# How a Helical Minibinder Reads the Face of a TIGR03067 Domain

The target is a TIGR03067 domain-containing protein, shown here as a sequence that may be one domain of it: MKALVFITLAVGLVLGADDDESARDLAALQGSWTLVSSEVNGESTSDQPEKLSLVVSNAQYATMKDSRRTLYSLRLEPSTDPRAFELTLKDGPAKGQILKGIYKLEGDRFTVCHGLTPQDDRPVEFSTGAESGHTLIVWRRTKSRP

The binder is a 73-residue minibinder, which began as: SSFFFLDIMTEEQLQKFLRRLRRRLRAARAELAEAEESGSSESEEEEVREEIRQLRVFIEQVKEELRRRKAKQ

Modelled complex:
């Protein structure tokens, strides 16, 4: 009986550490975000970042421009360094295709770097280069208005 | 467009992306032809066919976005 309790606690601690970290990050990501900056293949994108937004709701990652919405499923793997994530397209001709990336969450700032296609490798750093096949996107939490 | 990162690209960036996709498509088609000629396994050939299908979808999406922007001019 004491050995069973001991083993249960040890197993729970090991398995719960990664799940806890993922749950904490997912909880912190909930809500609305506004684009700060972005780049593709080593070049800044320049247009109207204030009109670009993201809503995270549970595991749904919804981006918006001019009332056009793109829906993804979000999956986090925070046990790696950098922390990994995946976006799976939920709609359109490319539905089910997976974009591989990394993320960091620093207070009210959420940074992602990911491949443009499923064939593009997961980035290893928060930067893009010429023809890298990557995009780097910086989000800031949208402030509430009472 | 059906991809957020297409929404953020400039026209010049979209043209560069399209050229990259077309190069990869040509390479993938050459790889498939070589695999078929040499008698590669069916699973190896199917991986390349899936890559080709995915590239064709992305190429069409980039072309559609470029057409959409031209129509707004």
């Amino acid at each position: 009986m004491k050995a069973l309790v001991f083993i249960t606690l040890a197993v729970g601690l090991v398995l719960g550490a990664d799940d806890d970290e993922s749950a904490r990050d997912l909880a912190a990501l909930q809500g609305s975000w506004t684009l700060v900056s972005s780049e593709v293949n080593g070049e800044s994108t320049s247009d109207q970042p204030e009109k670009l937004s993201l809503v995270v709701s549970n595991a749904q990652y919804a981006t918006m421009k001019d009332s056009r919405r793109t829906l993804y499923s979000l999956r986090l793997e925070p046990s790696t360094d950098p922390r990994a994530f995946e976006l799976t397209l939920k709609d359109g001709p490319a539905k089910g295709q997976i974009l591989k990336g990394i993320y960091k969450l620093e207070g009210d700032r959420f940074t992602v770097c990911h491949g443009l296609t499923p064939q593009d490798d997961r980035p290893v750093e928060f930067s893009t280069g010429a023809e890298s096949g990557h995009t780097l996107i910086v989000w800031r939490r949208t402030k509430s208005r009472p | 467009s059906s991809f957020f990162f297409l929404d953020i690209m400039t026209e010049e960036q979209l043209q560069k992306f399209l050229r990259r996709l077309r190069r990869r498509l040509r390479a993938a088609r050459a790889e498939l032809a070589e695999a078929e000629e040499s008698g590669s396994s069916e699973s190896e050939e199917e991986e390349v066919r899936e890559e080709i299908r995915q590239l064709r979808v992305f190429i069409e999406q980039v072309k559609e976005e470029l057409r959409r922007r031209k129509a707004k001019q």

The site joined a strand surface to the loops around it. The target's strands offered nonpolar side chains, among them V40, L52, L89, L99, I137 and W139, beside a basic patch of K65, R68 and R69. Its loops added the acids E43, D120 and E131, and a stretch from P93 to A94.

The starting binder met this surface in three parts. Near its N-terminus, F3, F4, F5, I8 and M9 lay against the strands and nearby loops, while D7 sat by the target's K65. On helix 2, K16, R20, R23 and R24 faced the loop acids, and Q13 hydrogen-bonded to the backbone of the target's E43 and S44. On helix 3, Q54, V57, F58 and Q61 covered the loops around P93 and P118.

Structures and outcomes alike were computed, and no measurement has confirmed the direction of any binding change.

## 1. E51A

E51, on helix 3, rested against the target's Q119. The swap replaced its charged side chain with a single methyl group.

This was predicted to be tolerated, with no real change in binding, and the starting design stayed the running best. A51 still touched Q119. The acid had no charged partner here, which probably explains why losing it mattered so little.

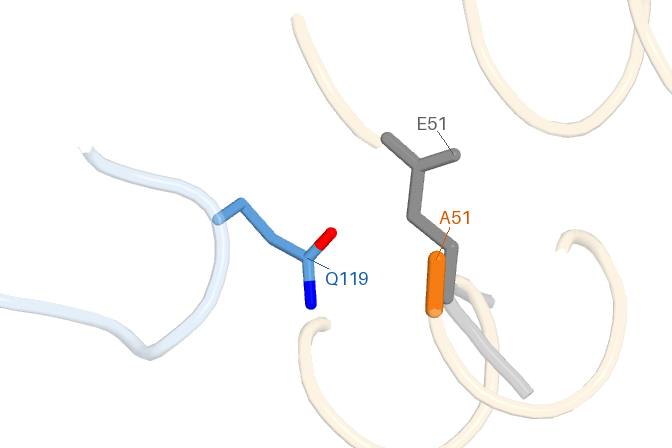
E51A beside the target's Q119, with the old side chain in gray, the new one in orange and the target residue in blue. Each close-up shows one of several predicted models, with close polar atoms joined by dashes; only those that persist from model to model count as bonds in the text.

## 2. D7I

D7, on helix 1, lay against the target's K65 and hydrogen-bonded to it through its own backbone. The swap put a branched nonpolar side chain in place of the acid.

The calculation favored the change, and D7I was carried forward in the new running best. I7 reached both K65 and R68 of the target, though the backbone hydrogen bond was gone. Nearby, F3 picked up contacts with Y72 and L99. A likely reason is that the larger nonpolar side chain covered more of the surface, including the carbon-rich parts of those two basic residues.

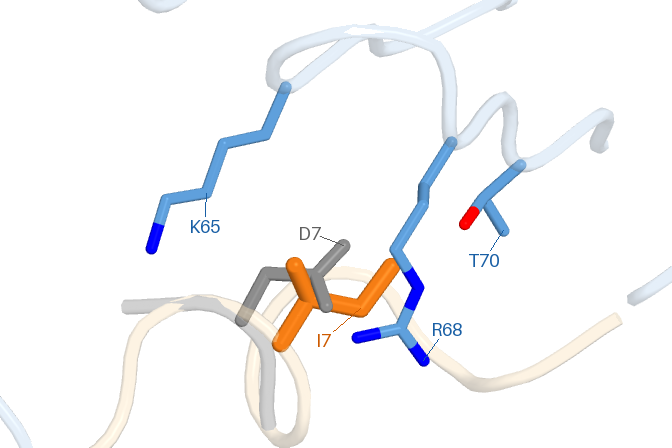
D7I near the target's K65, R68 and T70.

## 3. I7L, M9L and Q54M

Three swaps came together. I7 touched the target's K65 and R68, M9 lay on V40, and Q54, on helix 3, hydrogen-bonded to Q97 and Q119 while also resting on P118.

The set was predicted to weaken binding severely, so the running best was kept. L7 held its neighbors and L9 touched V40 and T45, but M54 kept only Q97 and added A94. Methionine cannot form the hydrogen bonds that Q54 made, a plausible part of the loss. The three swaps were not separated, however, so the blame cannot be assigned.

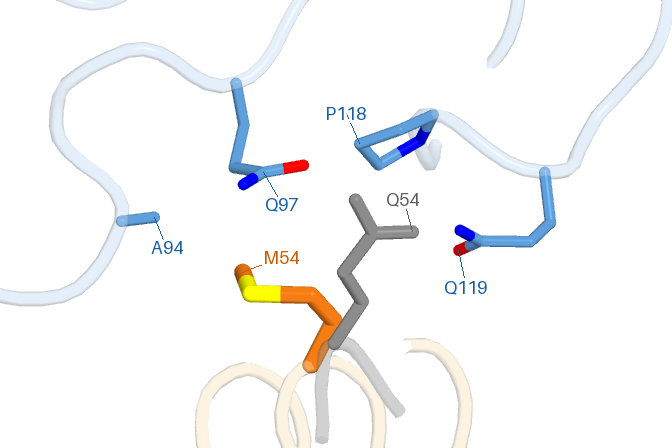
Q54M near the target's A94, Q97, P118 and Q119.

## 4. F5Y, M9T and Q54K

F5 sat against the target's L116, M9 against V40, and Q54 made the contacts just described. This round gave all three positions more polar or charged side chains.

The combination was disfavored by the calculation and was not carried forward. The binder shifted on the surface. Y5 left L116 for a marginal contact with the target's R68, T9 hydrogen-bonded to the backbone of T45, and K54 kept only Q97. Polar groups replacing nonpolar ones may have loosened the fit, but the shift makes it impossible to single out one swap.

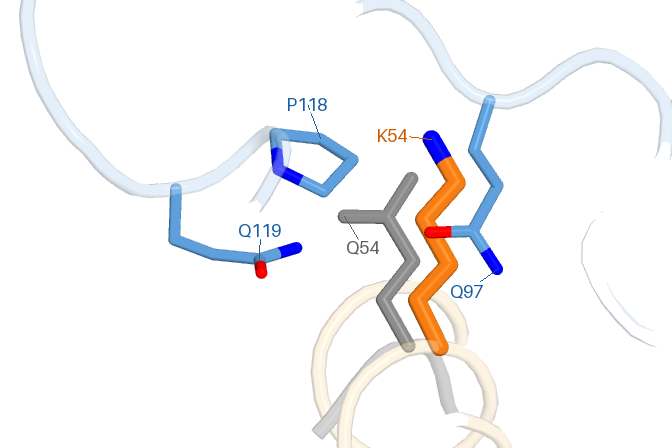
Q54K near the target's Q97, P118 and Q119.

## 5. K16R

K16, on helix 2, formed a salt bridge with the target's E43. The swap exchanged one basic side chain for another.

Predicted binding was essentially unchanged, and the running best stood. R16 made the same salt bridge, so positive charge was probably the feature that counted, not the particular group carrying it.

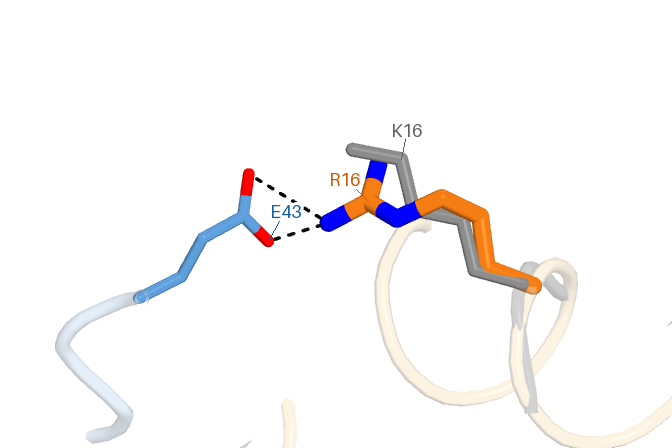
K16R facing the target's E43.

## 6. S2Y, K16D and E51S

S2, in the N-terminal loop, hydrogen-bonded to the target's T70 through its backbone. K16 paired with E43, and E51 lay against Q119. The round brought in an aromatic ring, a reversed charge and a small polar group.

Together they were predicted to weaken binding, and the running best did not change. Y2 kept the backbone hydrogen bond and S51 formed one with Q119, but D16 had no lasting contact with the target. An acid facing the acidic E43 is the likeliest liability, though the round did not test it alone.

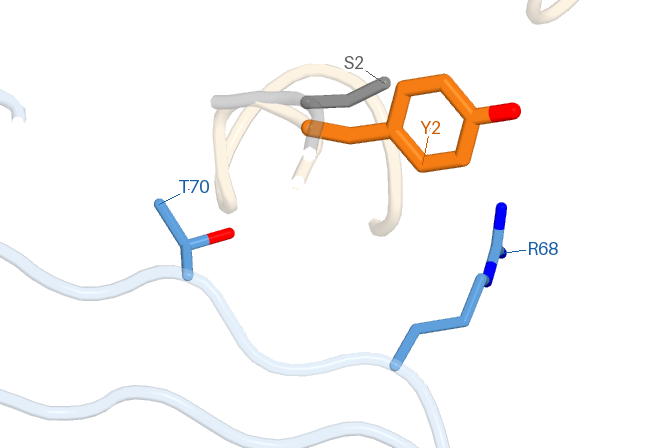
S2Y near the target's R68 and T70.

## 7. F4Y, I7D and V57I

F4 was set among the target's L52, T63, I137 and W139, with a backbone hydrogen bond to Y72. I7 covered K65 and R68, and V57, on helix 3, met P93 and A94. The swaps gave F4 a hydroxyl, returned position 7 to aspartate and enlarged V57 slightly.

The calculation found no meaningful difference, and the running best was retained. Y4 hydrogen-bonded to Y61 and H114, D7 gained a salt bridge with the target's R68, and I57 kept its predecessor's contacts. These new polar contacts may have offset the loss of I7, but a balance among three swaps cannot be broken down.

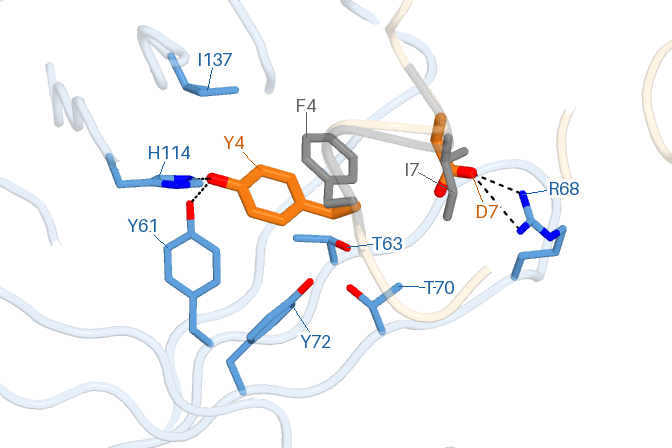
F4Y and I7D near the target's Y61, T63, R68, T70, Y72, H114 and I137.

## 8. F4I, R20Y and F58L

F4 held the nonpolar strand site just described. R20, on helix 2, formed a salt bridge with the target's D120, and F58, on helix 3, lay over Q97, T117 and P118. Two aromatic rings and one positive charge were removed, and a new ring arrived at position 20.

The set was predicted to be damaging and was set aside. I4 lost W139, Y20 touched E131 but gave up the salt bridge, and L58 was left with only slight contact, near L116 and T117. Lost aromatic surface and a lost charge pair both fit the result, and their shares are unknown.

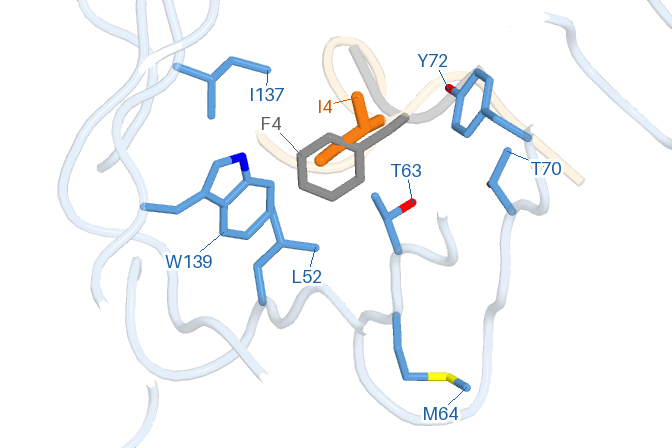
F4I near the target's L52, T63, M64, T70, Y72, I137 and W139.

## 9. E65R

E65, on helix 3, formed a salt bridge with the target's R68. This single swap reversed its charge.

Binding was predicted to weaken, and E65 stayed in the running best. The binder's R65 now sat near the target's K65 and R68, positive against positive. Repulsion in place of attraction is the probable cause.

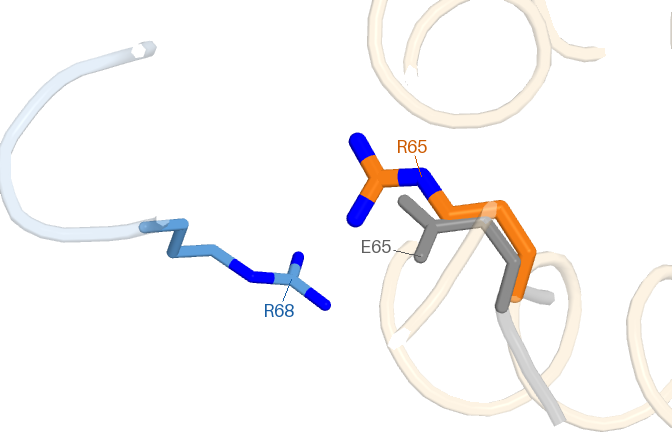
E65R near the target's R68.

## 10. Q13Y

Q13, on helix 2, used its side chain to hydrogen-bond to the backbone of the target's E43 and S44, and it also touched T45. The swap replaced its amide with a bulky aromatic ring.

The calculation predicted a large loss of binding, and the running best kept Q13. Y13 hydrogen-bonded to E43 and rested on it, but the links to the loop's backbone and the contact with T45 were gone. Since nothing else was changed, the loss belongs to this swap. The ring probably could not replace the amide's hold on the loop.

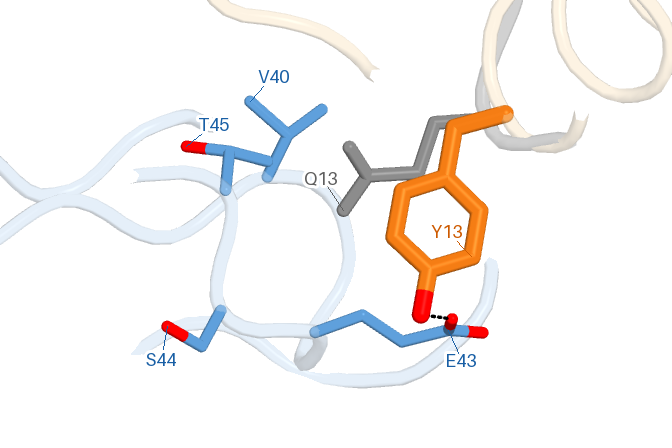
Q13Y near the target's V40, E43, S44 and T45.

## 11. F4Y, I8H and R68Q

F4 occupied its strand site, I8 touched the target's T45, and the binder's R68, on helix 3, lay against the target's own R68, like charge beside like. The swaps added a hydroxyl, a polar ring and a neutral amide.

Together they were disfavored by the calculation, and none was kept. Y4 again hydrogen-bonded to Y61 and H114, and Q68 hydrogen-bonded to the target's R68. H8 turned to L35 and L52. A polar ring against two leucines is a plausible weak point, though not an isolated one.

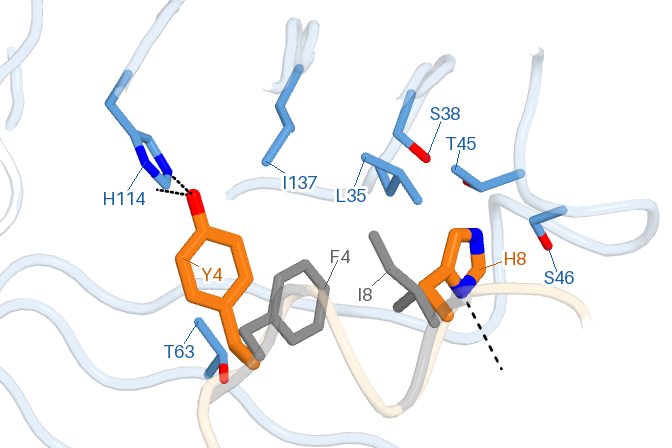
F4Y and I8H near the target's L35, S38, T45, S46, T63, H114 and I137.

## 12. R68M

The binder's R68 again started beside the target's R68. This time the swap stood alone and substituted an uncharged, flexible side chain.

It was predicted to be tolerated, leaving binding level and the running best in place. M68 made only a faint contact with the target's R68. Relief from the like charge may have been offset by the lost contact.

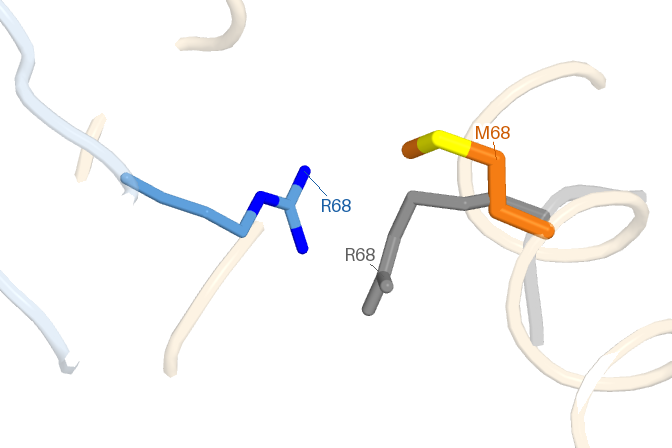
R68M near the target's R68.

## 13. R20K

R20 formed a salt bridge with the target's D120. Lysine kept the positive charge on a different side chain.

Binding was predicted to hold steady, and the running best was unchanged. K20 gave up the salt bridge and hydrogen-bonded to the backbone of E131 instead. A basic group beside this acidic loop seems able to find more than one suitable partner.

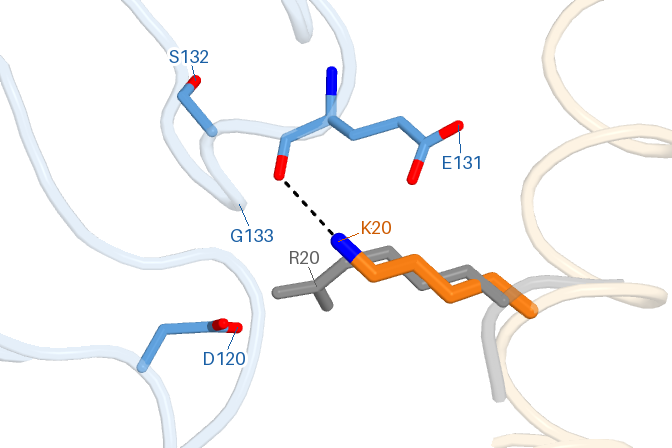
R20K near the target's D120, E131, S132 and G133.

## 14. F3P, I8L and L55Y

F3, in the N-terminal loop, touched the target's Y72, L89, A94 and L99. I8 met T45, and L55, on helix 3, made only slight contact with Q119. The swaps introduced a compact ring, a differently shaped nonpolar side chain and a large aromatic one.

The calculation predicted stronger binding, and all three swaps entered the new running best. P3 kept only L89, while L8 added L52 to T45 and Y55 settled against Q119. F4 also gained contact with Y72, although R24 lost its hydrogen bonds to T117 and Q119. The added contacts of L8 and Y55 may have outweighed what P3 gave up, but the gain belongs to the set.

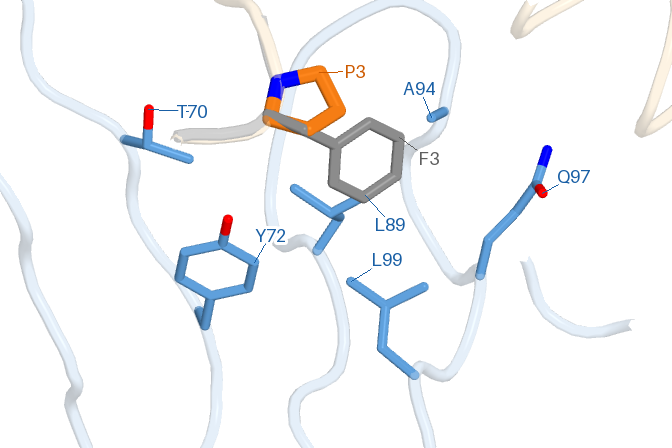
F3P near the target's T70, Y72, L89, A94, Q97 and L99.

## 15. F4Y

F4 now touched the target's L52, T63, Y72 and W139 and kept its backbone hydrogen bond to Y72. Here the added hydroxyl was tested by itself.

It was predicted to be neutral, so F4 remained in the running best. Y4 hydrogen-bonded to Y61 and H114 and reached I137, but it lost L52, and P3 lost L89. The new polar contacts probably did no more than balance those losses.

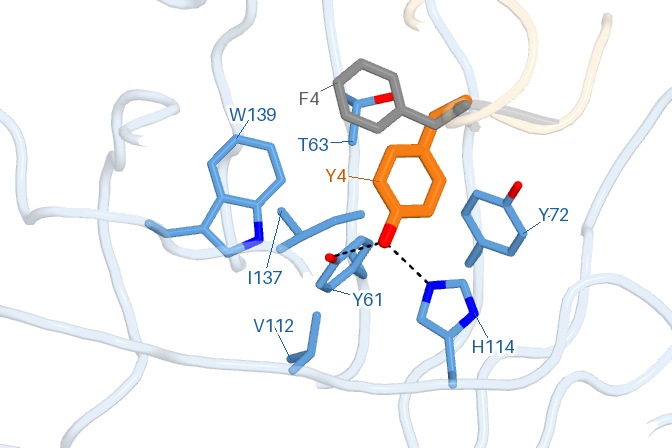
F4Y near the target's Y61, T63, Y72, V112, H114, I137 and W139.

## 16. R68S

The binder's R68 still lay beside the target's R68. The swap cut it back to a small polar side chain.

No clear change in binding was predicted, and the running best kept R68. S68 had no steady contact with the target, which suggests that this position contributed little.

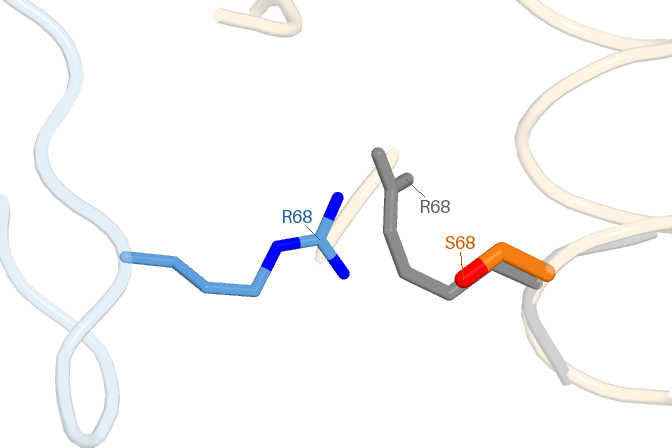
R68S near the target's R68.

## 17. Q54E

Q54 touched the target's Q97 and P118 and hydrogen-bonded to Q119. The swap kept its size and shape but added a negative charge.

The change was predicted to be tolerated, and the running best stood. E54 preserved every one of those contacts, a likely reason for the even result.

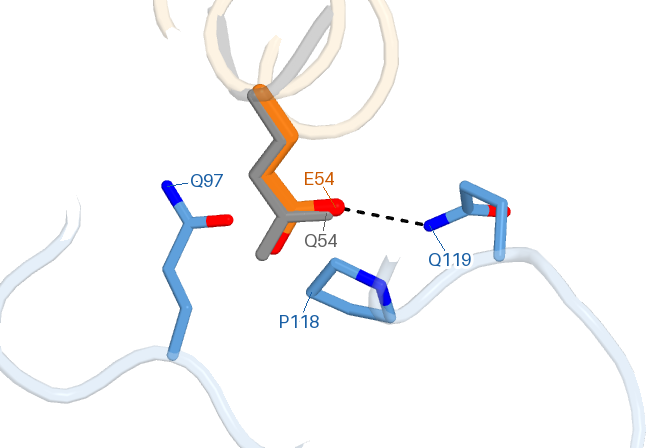
Q54E near the target's Q97, P118 and Q119.

## The final design

The overall best was the design from round 14, which carried D7I, F3P, I8L and L55Y. It was predicted to bind better than the starting design: SSPFFLILMTEEQLQKFLRRLRRRLRAARAELAEAEESGSSESEEEEVREEIRQYRVFIEQVKEELRRRKAKQ

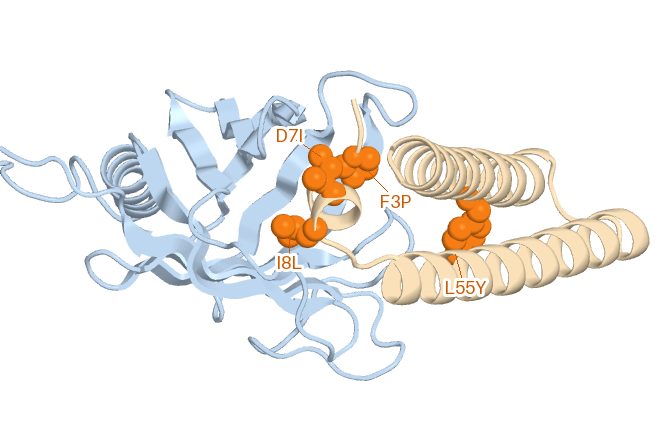
The whole final complex, with the target in pale blue, the binder in pale orange and the side chains that differ from the start as orange spheres.

## What this target wants from a binder

The predictions favor a nonpolar N-terminal segment against the strands. Position 4 suits an aromatic side chain: phenylalanine and tyrosine scored alike when compared directly, while isoleucine appeared only in a weakened set. At position 7, isoleucine was favored over aspartate when tested alone, yet aspartate returned without penalty in a mixed round, so that preference is not absolute. Leucine at position 8 came with a gain and histidine with a loss, both in company, which leans toward a nonpolar side chain there.

Helix 2 should offer positive charge to the target's acidic loops. Lysine and arginine were interchangeable at positions 16 and 20, whereas the sets containing K16D and R20Y were weakened. Glutamine at position 13 deserves the most protection, since replacing it alone with tyrosine was predicted to be severely damaging.

On helix 3, position 54 favors a side chain that can hydrogen-bond to Q119. Glutamine and glutamate both did so, while methionine and lysine did not, and each appeared in a weakened set. Position 65 should stay acidic opposite the target's basic R68. Positions 51 and 68 look like places of freedom, as single swaps there changed little.

The clearest things to avoid are positive charge at position 65 and a bulky ring at position 13. Acid facing E43 and polar groups against the strand leucines are reasonable suspects, still awaiting a test on their own.